Target, translation initiation factor IF-1 from Petrotoga mobilis: MAKKDVVVMQGYIIEALPNANFKVKLDNGHEILAHISGRMRKNFIKILPGDRVTVEVSVYDLNKGRIVKREKVNKD

Starting binder, an antibody Fv: VH: EVQLVQSGAEVKKPGASVKVSCKASGYTLTDYAMHWVRQAPGQGLEWIGGILPLFGYTIYRRKFQGRVTMTADTSTSTVYMELSSLRSEDTAVYYCARLLPDGKMYWGQGTLVTVSS VL: DVQVTQSPSSLSASVGDRVTITCRSSQSIEKFFGYLYFSWYLHKPGKAPQLLIYEASSRASGVPDRFSGSGSGTDFTLTISSLQPEDFATYYCMQLYSLQATFGQGTKVEIK

Here is the predicted structure of the unmutated complex.
């Protein structure tokens, strides 16, 4: 897992898609397709539309990312 | 049709700066990284750096840190590379190259920069 | 820093010969988000570099069948199965890691 191959962004889940993929609206307004990380899947983290998430966006494909964290409701 | 069109050849004196432009058409500039690569006479291809226009993120080869600045103007779909404190060994053809998600690079036509006293 | 060692630095061959060029990376190359970021370029004086192979083994559009790429991990190979007069050029491999592009030093192919 190469740490320098991503840009870390926050955003909101717009839509759940098949195979644990999601459409995410990033805080800069950009929409991407993201899948949940293996760690989140292993820990049974459930992601719903409207959830605030932290996403790793590929530096090579700016329309693709990986959801690595579901943020708490009261995050500033 | 996707095109990368670079500004014309430049002749500069040592110590000056040069700013090369790369105008993109046929795609949305913010969708992909743009790289700059040069080839000096008799030398191989040398990566200078890259920019992610969507984020304003830049990364430069260590050898060029402090002398190179890359910027993007999304309103004109143009990326710029500025190299300062020019030396004779900076004489080269400079290319912009668009990086696609699958790792392909497609290149501009090249810009000859000549540094001579 | 990633280092890519390309060999040979030059070679001479006849039309019809099989040519093999190799690159070795100091760092194992793995797929990232489904893509393998290793490619091969052809470069002729006065022209922009031309993509030949991406994802180690996929031919770019319009590239003749005689060009093939292979390899994984640290070792990658470009093969030209039957060298043609227009294949006189310098060939470069390229690896992407952390948005940084690393080129091999090049292989000049001369046709006798």
């Amino acid at each position: 897992m190469a740490k320098k191959d991503v840009v870390v962004m926050q955003g909101y889940i717009i839509e759940a898609l098949p195979n644990a993929n999601f459409k995410v609206k990033l805080d800069n307004g950009h929409e991407i397709l993201a899948h949940i990380s293996g760690r989140m899947r292993k820990n049974f983290i459930k992601i719903l539309p409207g959830d605030r998430v932290t996403v790793e966006v590929s530096v090579y494909d700016l329309n693709k990312g990986r959801i690595v964290k579901r943020e708490k409701v009261n995050k500033d | 049709e996707v095109q990368l069109v670079q500004s014309g050849a430049e002749v500069k004196k040592p110590g000056a700066s040069v700013k090369v432009s790369c105008k993109a058409s046929g795609y949305t500039l913010t969708d992909y990284a743009m790289h700059w690569v040069r080839q000096a006479p008799g030398q191989g291809l040398e990566w200078i750096g890259g920019i992610l226009p969507l984020f304003g993120y830049t990364i430069y080869r260590r050898k060029f840190q402090g002398r190179v600045t890359m910027t993007a103007d999304t309103s004109t779909s143009t990326v710029y590379m500025e190299l300062s404190s020019l030396r004779s060994e900076d004489t080269a053809v400079y290319y912009c190259a668009r990086l696609l998600p699958d790792g392909k690079m497609y290149w501009g036509q090249g810009t000859l920069v000549t540094v001579s006293s | 820093d990633v280092q890519v060692t390309q060999s040979p630095s030059s070679l001479s061959a006849s039309v019809g010969d099989r040519v093999t060029i190799t690159c070795r990376s100091s760092q194992s190359i793995e797929k990232f988000f489904g893509y393998l970021y290793f490619s091969w370029y052809l470069h002729k004086p006065g022209k922009a570099p031309q993509l030949l192979i991406y994802e180690a083994s996929s031919r770019a559009s319009g590239v003749p069948d005689r060009f093939s790429g292979s390899g994984s991990g640290t070792d990658f190979t470009l093969t030209i199965s039957s060298l043609q007069p227009e294949d006189f050029a310098t060939y470069y491999c390229m690896q992407l890691y952390s948005l940084q592009a690393t080129f091999g030093q090049g292989t000049k192919v001369e046709i006798k």

The site centres on the target's V59–L62 loop, with the neighbouring strands and the N-terminal segment. Binder residues carry H: for the heavy chain or L: for the light chain, and target residues have no prefix. Numbering is sequential along each chain. All structures and outcomes here are computed predictions, untested by experiment. Each variant is compared with the template, the best design so far.

L:F33, in CDR-L1, rests against H35, S58, G65 and R66. Does binding get better or worse with L:F33L?

Prediction: Most likely neither, so the template stays. Leucine only grazes S58, and CDR-L3 loses backbone hydrogen bonds to Y60. New contacts may compensate: H:D31 bonds to L62, backbone to backbone, and H:P101 meets Y60.

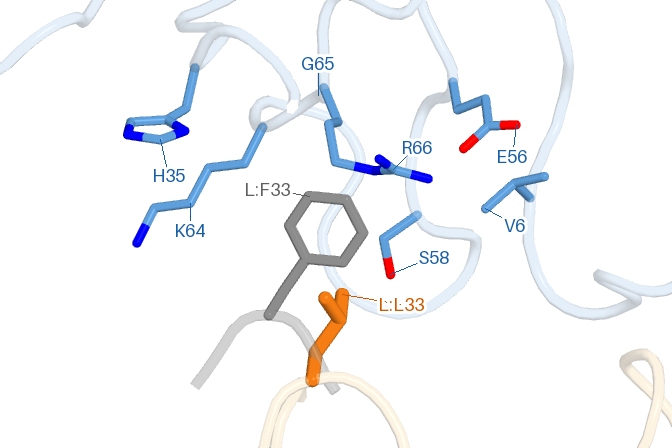
L:F33L, with the old side chain gray, the new one orange, and target residues including H35, S58 and R66 blue. These views use one predicted model apiece and draw its polar contacts as dashes; the text follows the consensus of the predictions, so the two can differ.

In CDR-L3, L:Y97 makes a backbone hydrogen bond to Y60, while L:S98 makes them to D5 and Y60 and touches K4. Is L:Y97H/L:S98N positive, negative or null for affinity?

Prediction: Positive, most likely, and both changes enter the template. Histidine only brushes A2, D5 and Y60. Asparagine keeps serine's contacts and adds a hydrogen bond to the D5 backbone. That may help, but neither change is tested alone.

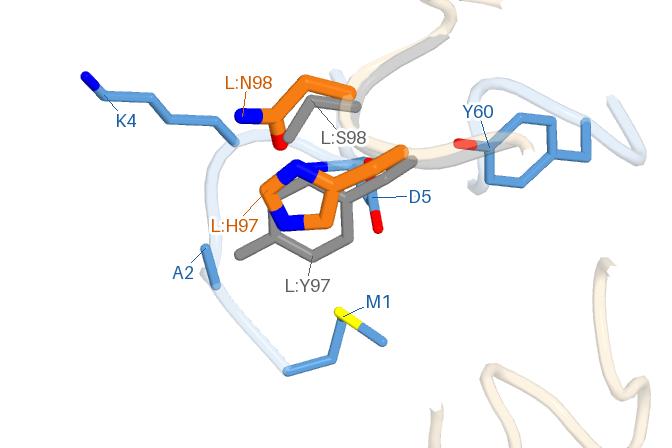
L:Y97H/L:S98N beside A2, K4, D5 and Y60.

H:D31, in CDR-H1, scarcely reaches L62. Would H:D31R be a step backward?

Prediction: Yes, binding worsens, even though arginine lies against N63 and hydrogen-bonds to it. Perhaps a positive charge is unwelcome on this lysine- and arginine-rich target.

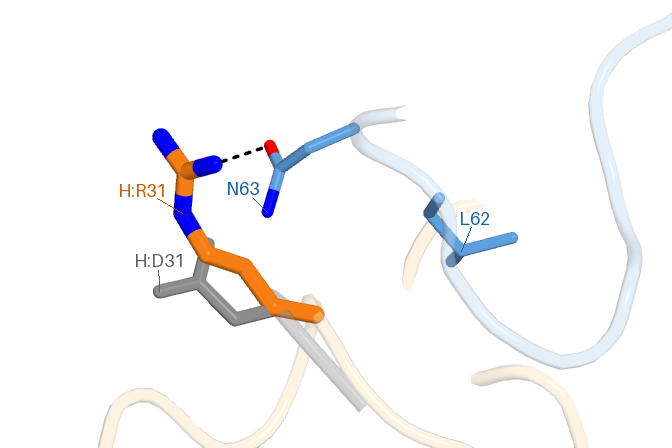
H:D31R near L62 and N63.

What is your call on H:D31E, at that same glancing contact with L62: keep, cut or indifferent?

Prediction: Keep; binding improves, and the template takes the change. Glutamate also just skims L62, so contacts do not explain the gain. Its longer reach may place the negative charge more favorably.

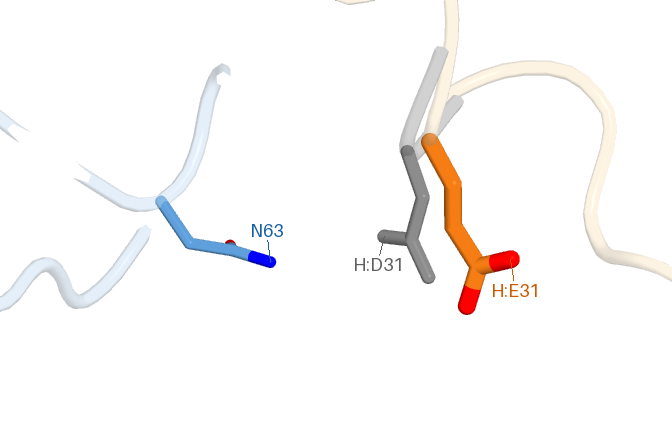
H:D31E near N63.

L:L99, in CDR-L3, leans on V59 and Y60, with backbone hydrogen bonds to D5 and Y60. Can you tell me whether L:L99Y binds better or worse?

Prediction: Better, most likely, and it becomes the template. Tyrosine retains only the V59 packing and the bond to Y60. Elsewhere, H:F55 reaches L26, H:Y57 meets V7 and L:Y35 hydrogen-bonds to D61, so the benefit may come from the interface resettling more than from the ring itself.

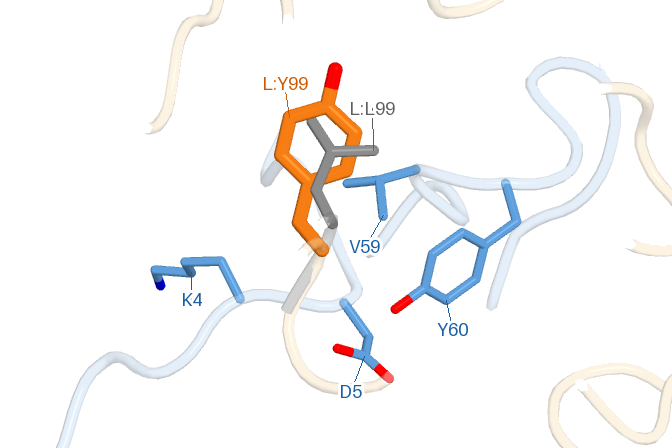
L:L99Y with D5, V59 and Y60.

L:F32, in CDR-L1, sits against D5, S58 and Y60. How would you rate L:F32V for affinity: positive, negative or null?

Prediction: Negative, most likely. Valine keeps D5 and Y60 but misses S58, and L:Y35 lets go of D61. The short, branched side chain probably underfills the space.

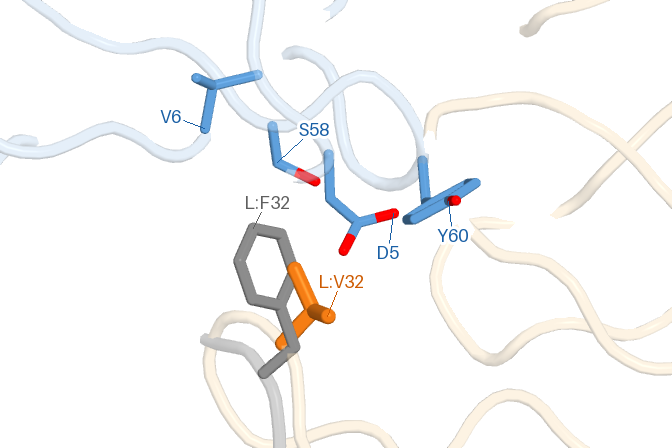
L:F32V with D5, S58 and Y60.

H:L54, in CDR-H2, contacts H30 and L62. Would H:L54V set this binder back?

Prediction: No, more like standing still, and the template keeps leucine. Valine holds both contacts and gains a backbone hydrogen bond to N28, while L:Y35 loses D61. A smaller hydrophobic residue seems sufficient here.

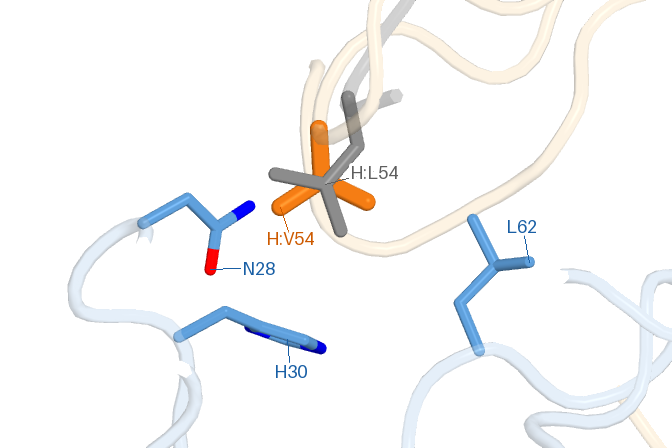
H:L54V among N28, H30 and L62.

Return to L:F32 and its packing against D5, S58 and Y60. Is L:F32Y a keep, a cut or indifferent?

Prediction: Cut; binding worsens. Tyrosine hydrogen-bonds to the D5 backbone but gives up S58. Accommodating the hydroxyl may shift the ring, at a cost the bond does not repay.

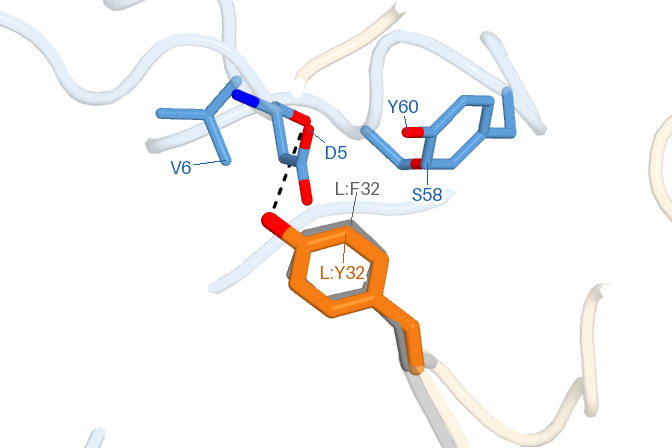
L:F32Y beside D5, S58 and Y60.

H:P101, in CDR-H3, rests on D61. Does binding get better or worse with H:P101Y?

Prediction: Much worse, most likely. Tyrosine still touches D61, but the hydrogen bonds from L:Y35 to D61 and L:F33 to K64 disappear, and H:F55 leaves L26. Compact, rigid proline may hold the loop in a shape that lets the rest fit.

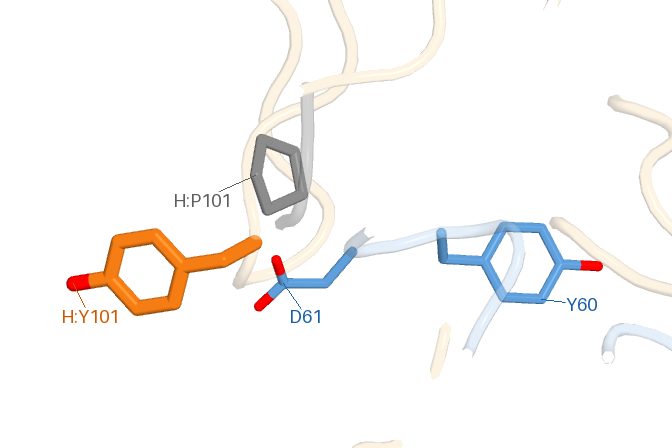
H:P101Y next to Y60 and D61.

H:F55, in CDR-H2, covers V7, M9, L26 and V57. Is H:F55M positive, negative or null for affinity?

Prediction: Negative, most likely. Methionine loses L26 while keeping the others. A flexible chain probably fills this hydrophobic patch less well than a broad ring.

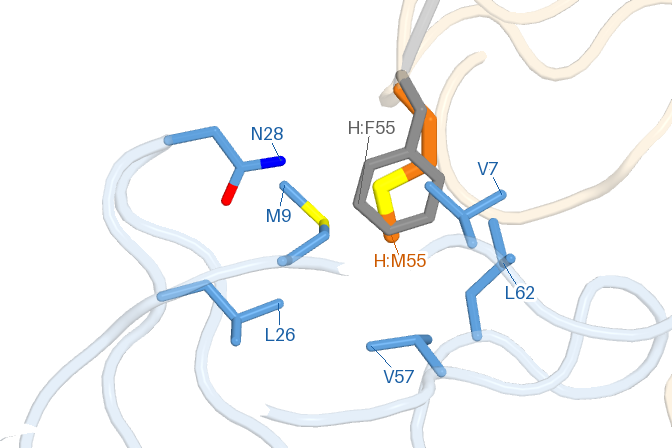
H:F55M against V7, M9, L26 and V57.

Also in CDR-H2, H:L52 touches V59 and L62, and H:L54 touches H30 and L62. Would H:L52Y/H:L54G be a step backward?

Prediction: Yes, binding worsens sharply. Tyrosine merely grazes V59 and Y60, and glycine makes no lasting contact. Lost hydrophobic packing around L62 is a plausible cause, though the blame cannot be divided between the changes.

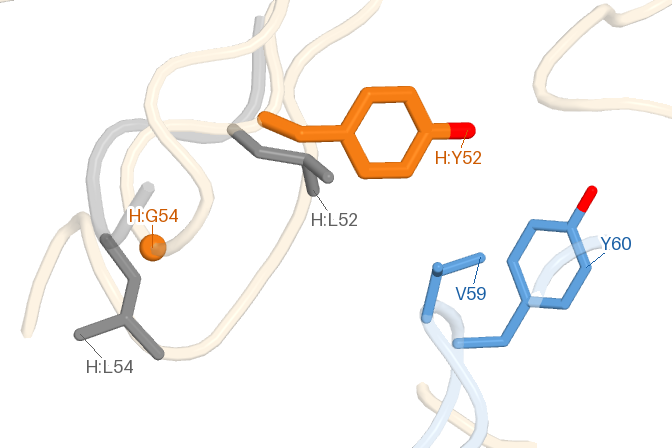
H:L52Y/H:L54G near V59 and Y60, with the old binder overlaid on the new pose.

L:F33 now contacts H35, S58, K64, G65 and R66, with a backbone hydrogen bond to K64. Your call on L:F33Q: keep, cut or indifferent?

Prediction: Cut; binding worsens greatly. Glutamine only brushes V6 and S58, L:F32 loses S58, and L:Y35 loses D61. Leucine also shed contacts here without penalty, so hydrophobic character may be what matters, although that was on an earlier template.

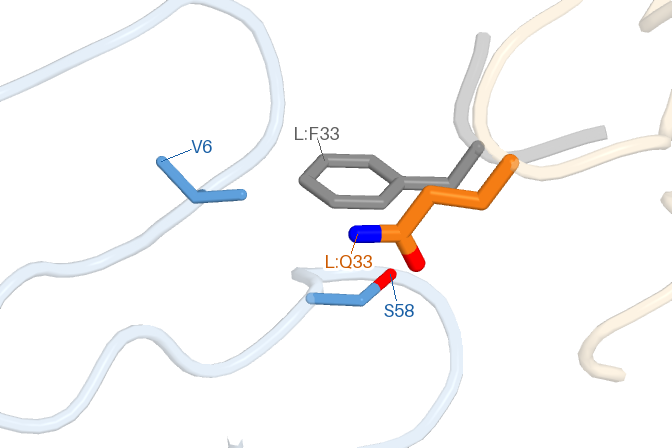
L:F33Q near V6 and S58, with the old binder overlaid on the new pose.

L:Y37, in CDR-L1, lies against Y60. Can you say whether L:Y37V binds better or worse?

Prediction: Far worse, most likely. No reliable bound structure emerges, so new contacts cannot be read. The large ring may be an important support for Y60.

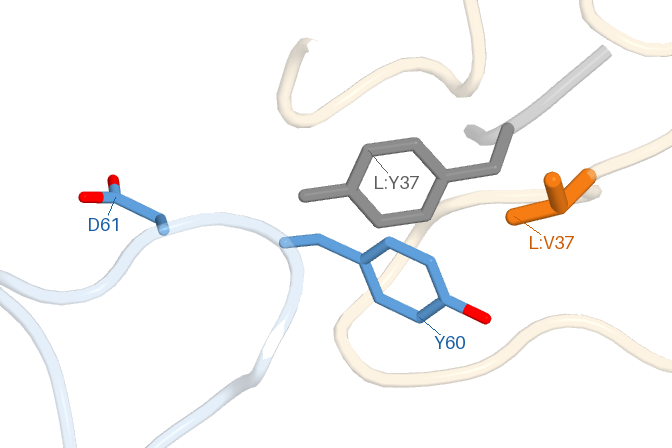
L:Y37V with Y60 and D61.

Take L:F32 again, against D5, S58 and Y60. Would you rate L:F32H positive, negative or null?

Prediction: Negative, most likely. Like tyrosine, histidine bonds to the D5 backbone and loses S58. A polar ring seems a poorer fit than a nonpolar one.

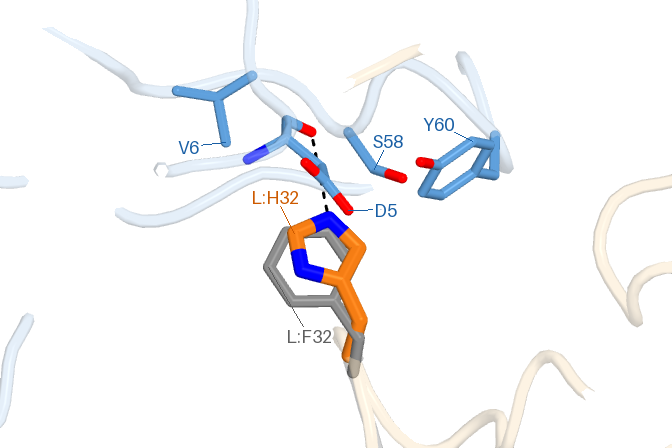
L:F32H among D5, S58 and Y60.

Would L:F32M, at the same contact with D5, S58 and Y60, be a step backward?

Prediction: Yes, a large one. Methionine keeps only D5, while H:F55 loses V7 and L:Y35 loses D61. The milder replacements all retained Y60, which suggests that contact matters and hydrophobicity alone is not enough.

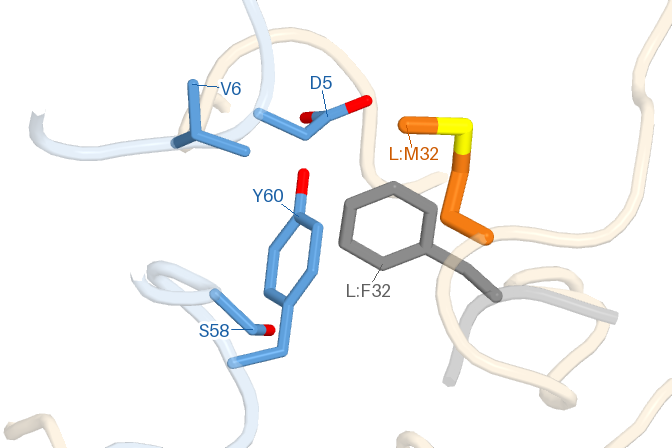
L:F32M near D5, S58 and Y60.

L:Y99 touches V59 and makes a backbone hydrogen bond to Y60. What about L:Y99G: keep, cut or indifferent?

Prediction: Keep; binding improves, and glycine enters the template. This position's V59 contact goes, but the bond to Y60 stays. H:Y57 and L:N98 gain hydrogen bonds to the K4 backbone, while L:N98 loses its backbone bond to D5. Since both tyrosine and glycine outrank leucine, how the neighbours settle may matter more than side-chain size.

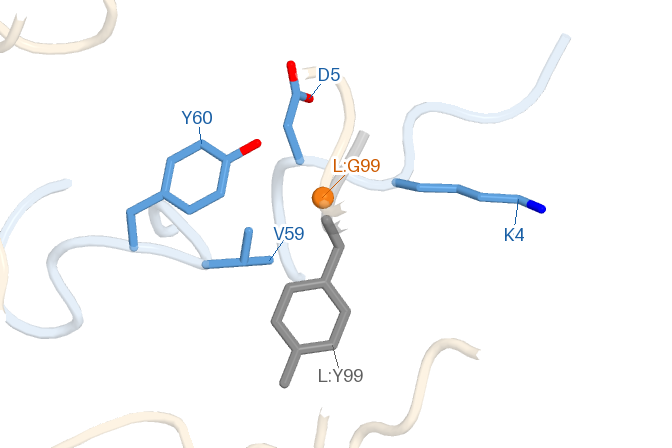
L:Y99G with K4, D5, V59 and Y60.

The best design overall carries H:D31E/L:Y97H/L:S98N/L:L99G and is predicted to bind far better than the start, with a confidently modelled interface.

Its sequence: VH: EVQLVQSGAEVKKPGASVKVSCKASGYTLTEYAMHWVRQAPGQGLEWIGGILPLFGYTIYRRKFQGRVTMTADTSTSTVYMELSSLRSEDTAVYYCARLLPDGKMYWGQGTLVTVSS VL: DVQVTQSPSSLSASVGDRVTITCRSSQSIEKFFGYLYFSWYLHKPGKAPQLLIYEASSRASGVPDRFSGSGSGTDFTLTISSLQPEDFATYYCMQLHNGQATFGQGTKVEIK

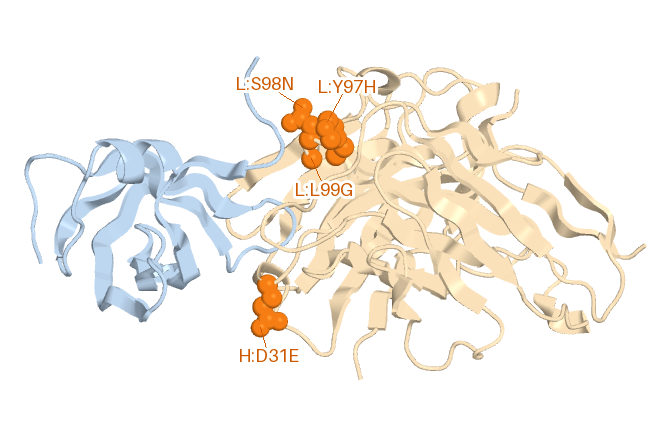
The whole final complex, with the target pale blue, the binder pale orange and side chains that differ from the start as orange spheres.

What, then, does this target want? The predictions favor enclosing Y60 with L:F32, L:Y37, L:L96 and H:L99, secured by backbone hydrogen bonds from L:N98 and L:G99. They prefer phenylalanine at L:32, tyrosine over valine at L:37, a hydrophobic residue at L:33, and proline at H:101 beside D61. In CDR-H2 they favor the ring of H:F55 over the V7, M9, L26 and V57 patch, with aliphatic side chains at H:52 and H:54 around L62. Glutamate does best of those tried at H:31, as does glycine at L:99 alongside the L:H97 and L:N98 pair.

The predictions argue against arginine at H:31, glutamine at L:33, tyrosine at H:101, and methionine in place of the rings at L:32 and H:55. They also caution against trading the close packing of L:F32 for an extra hydrogen bond.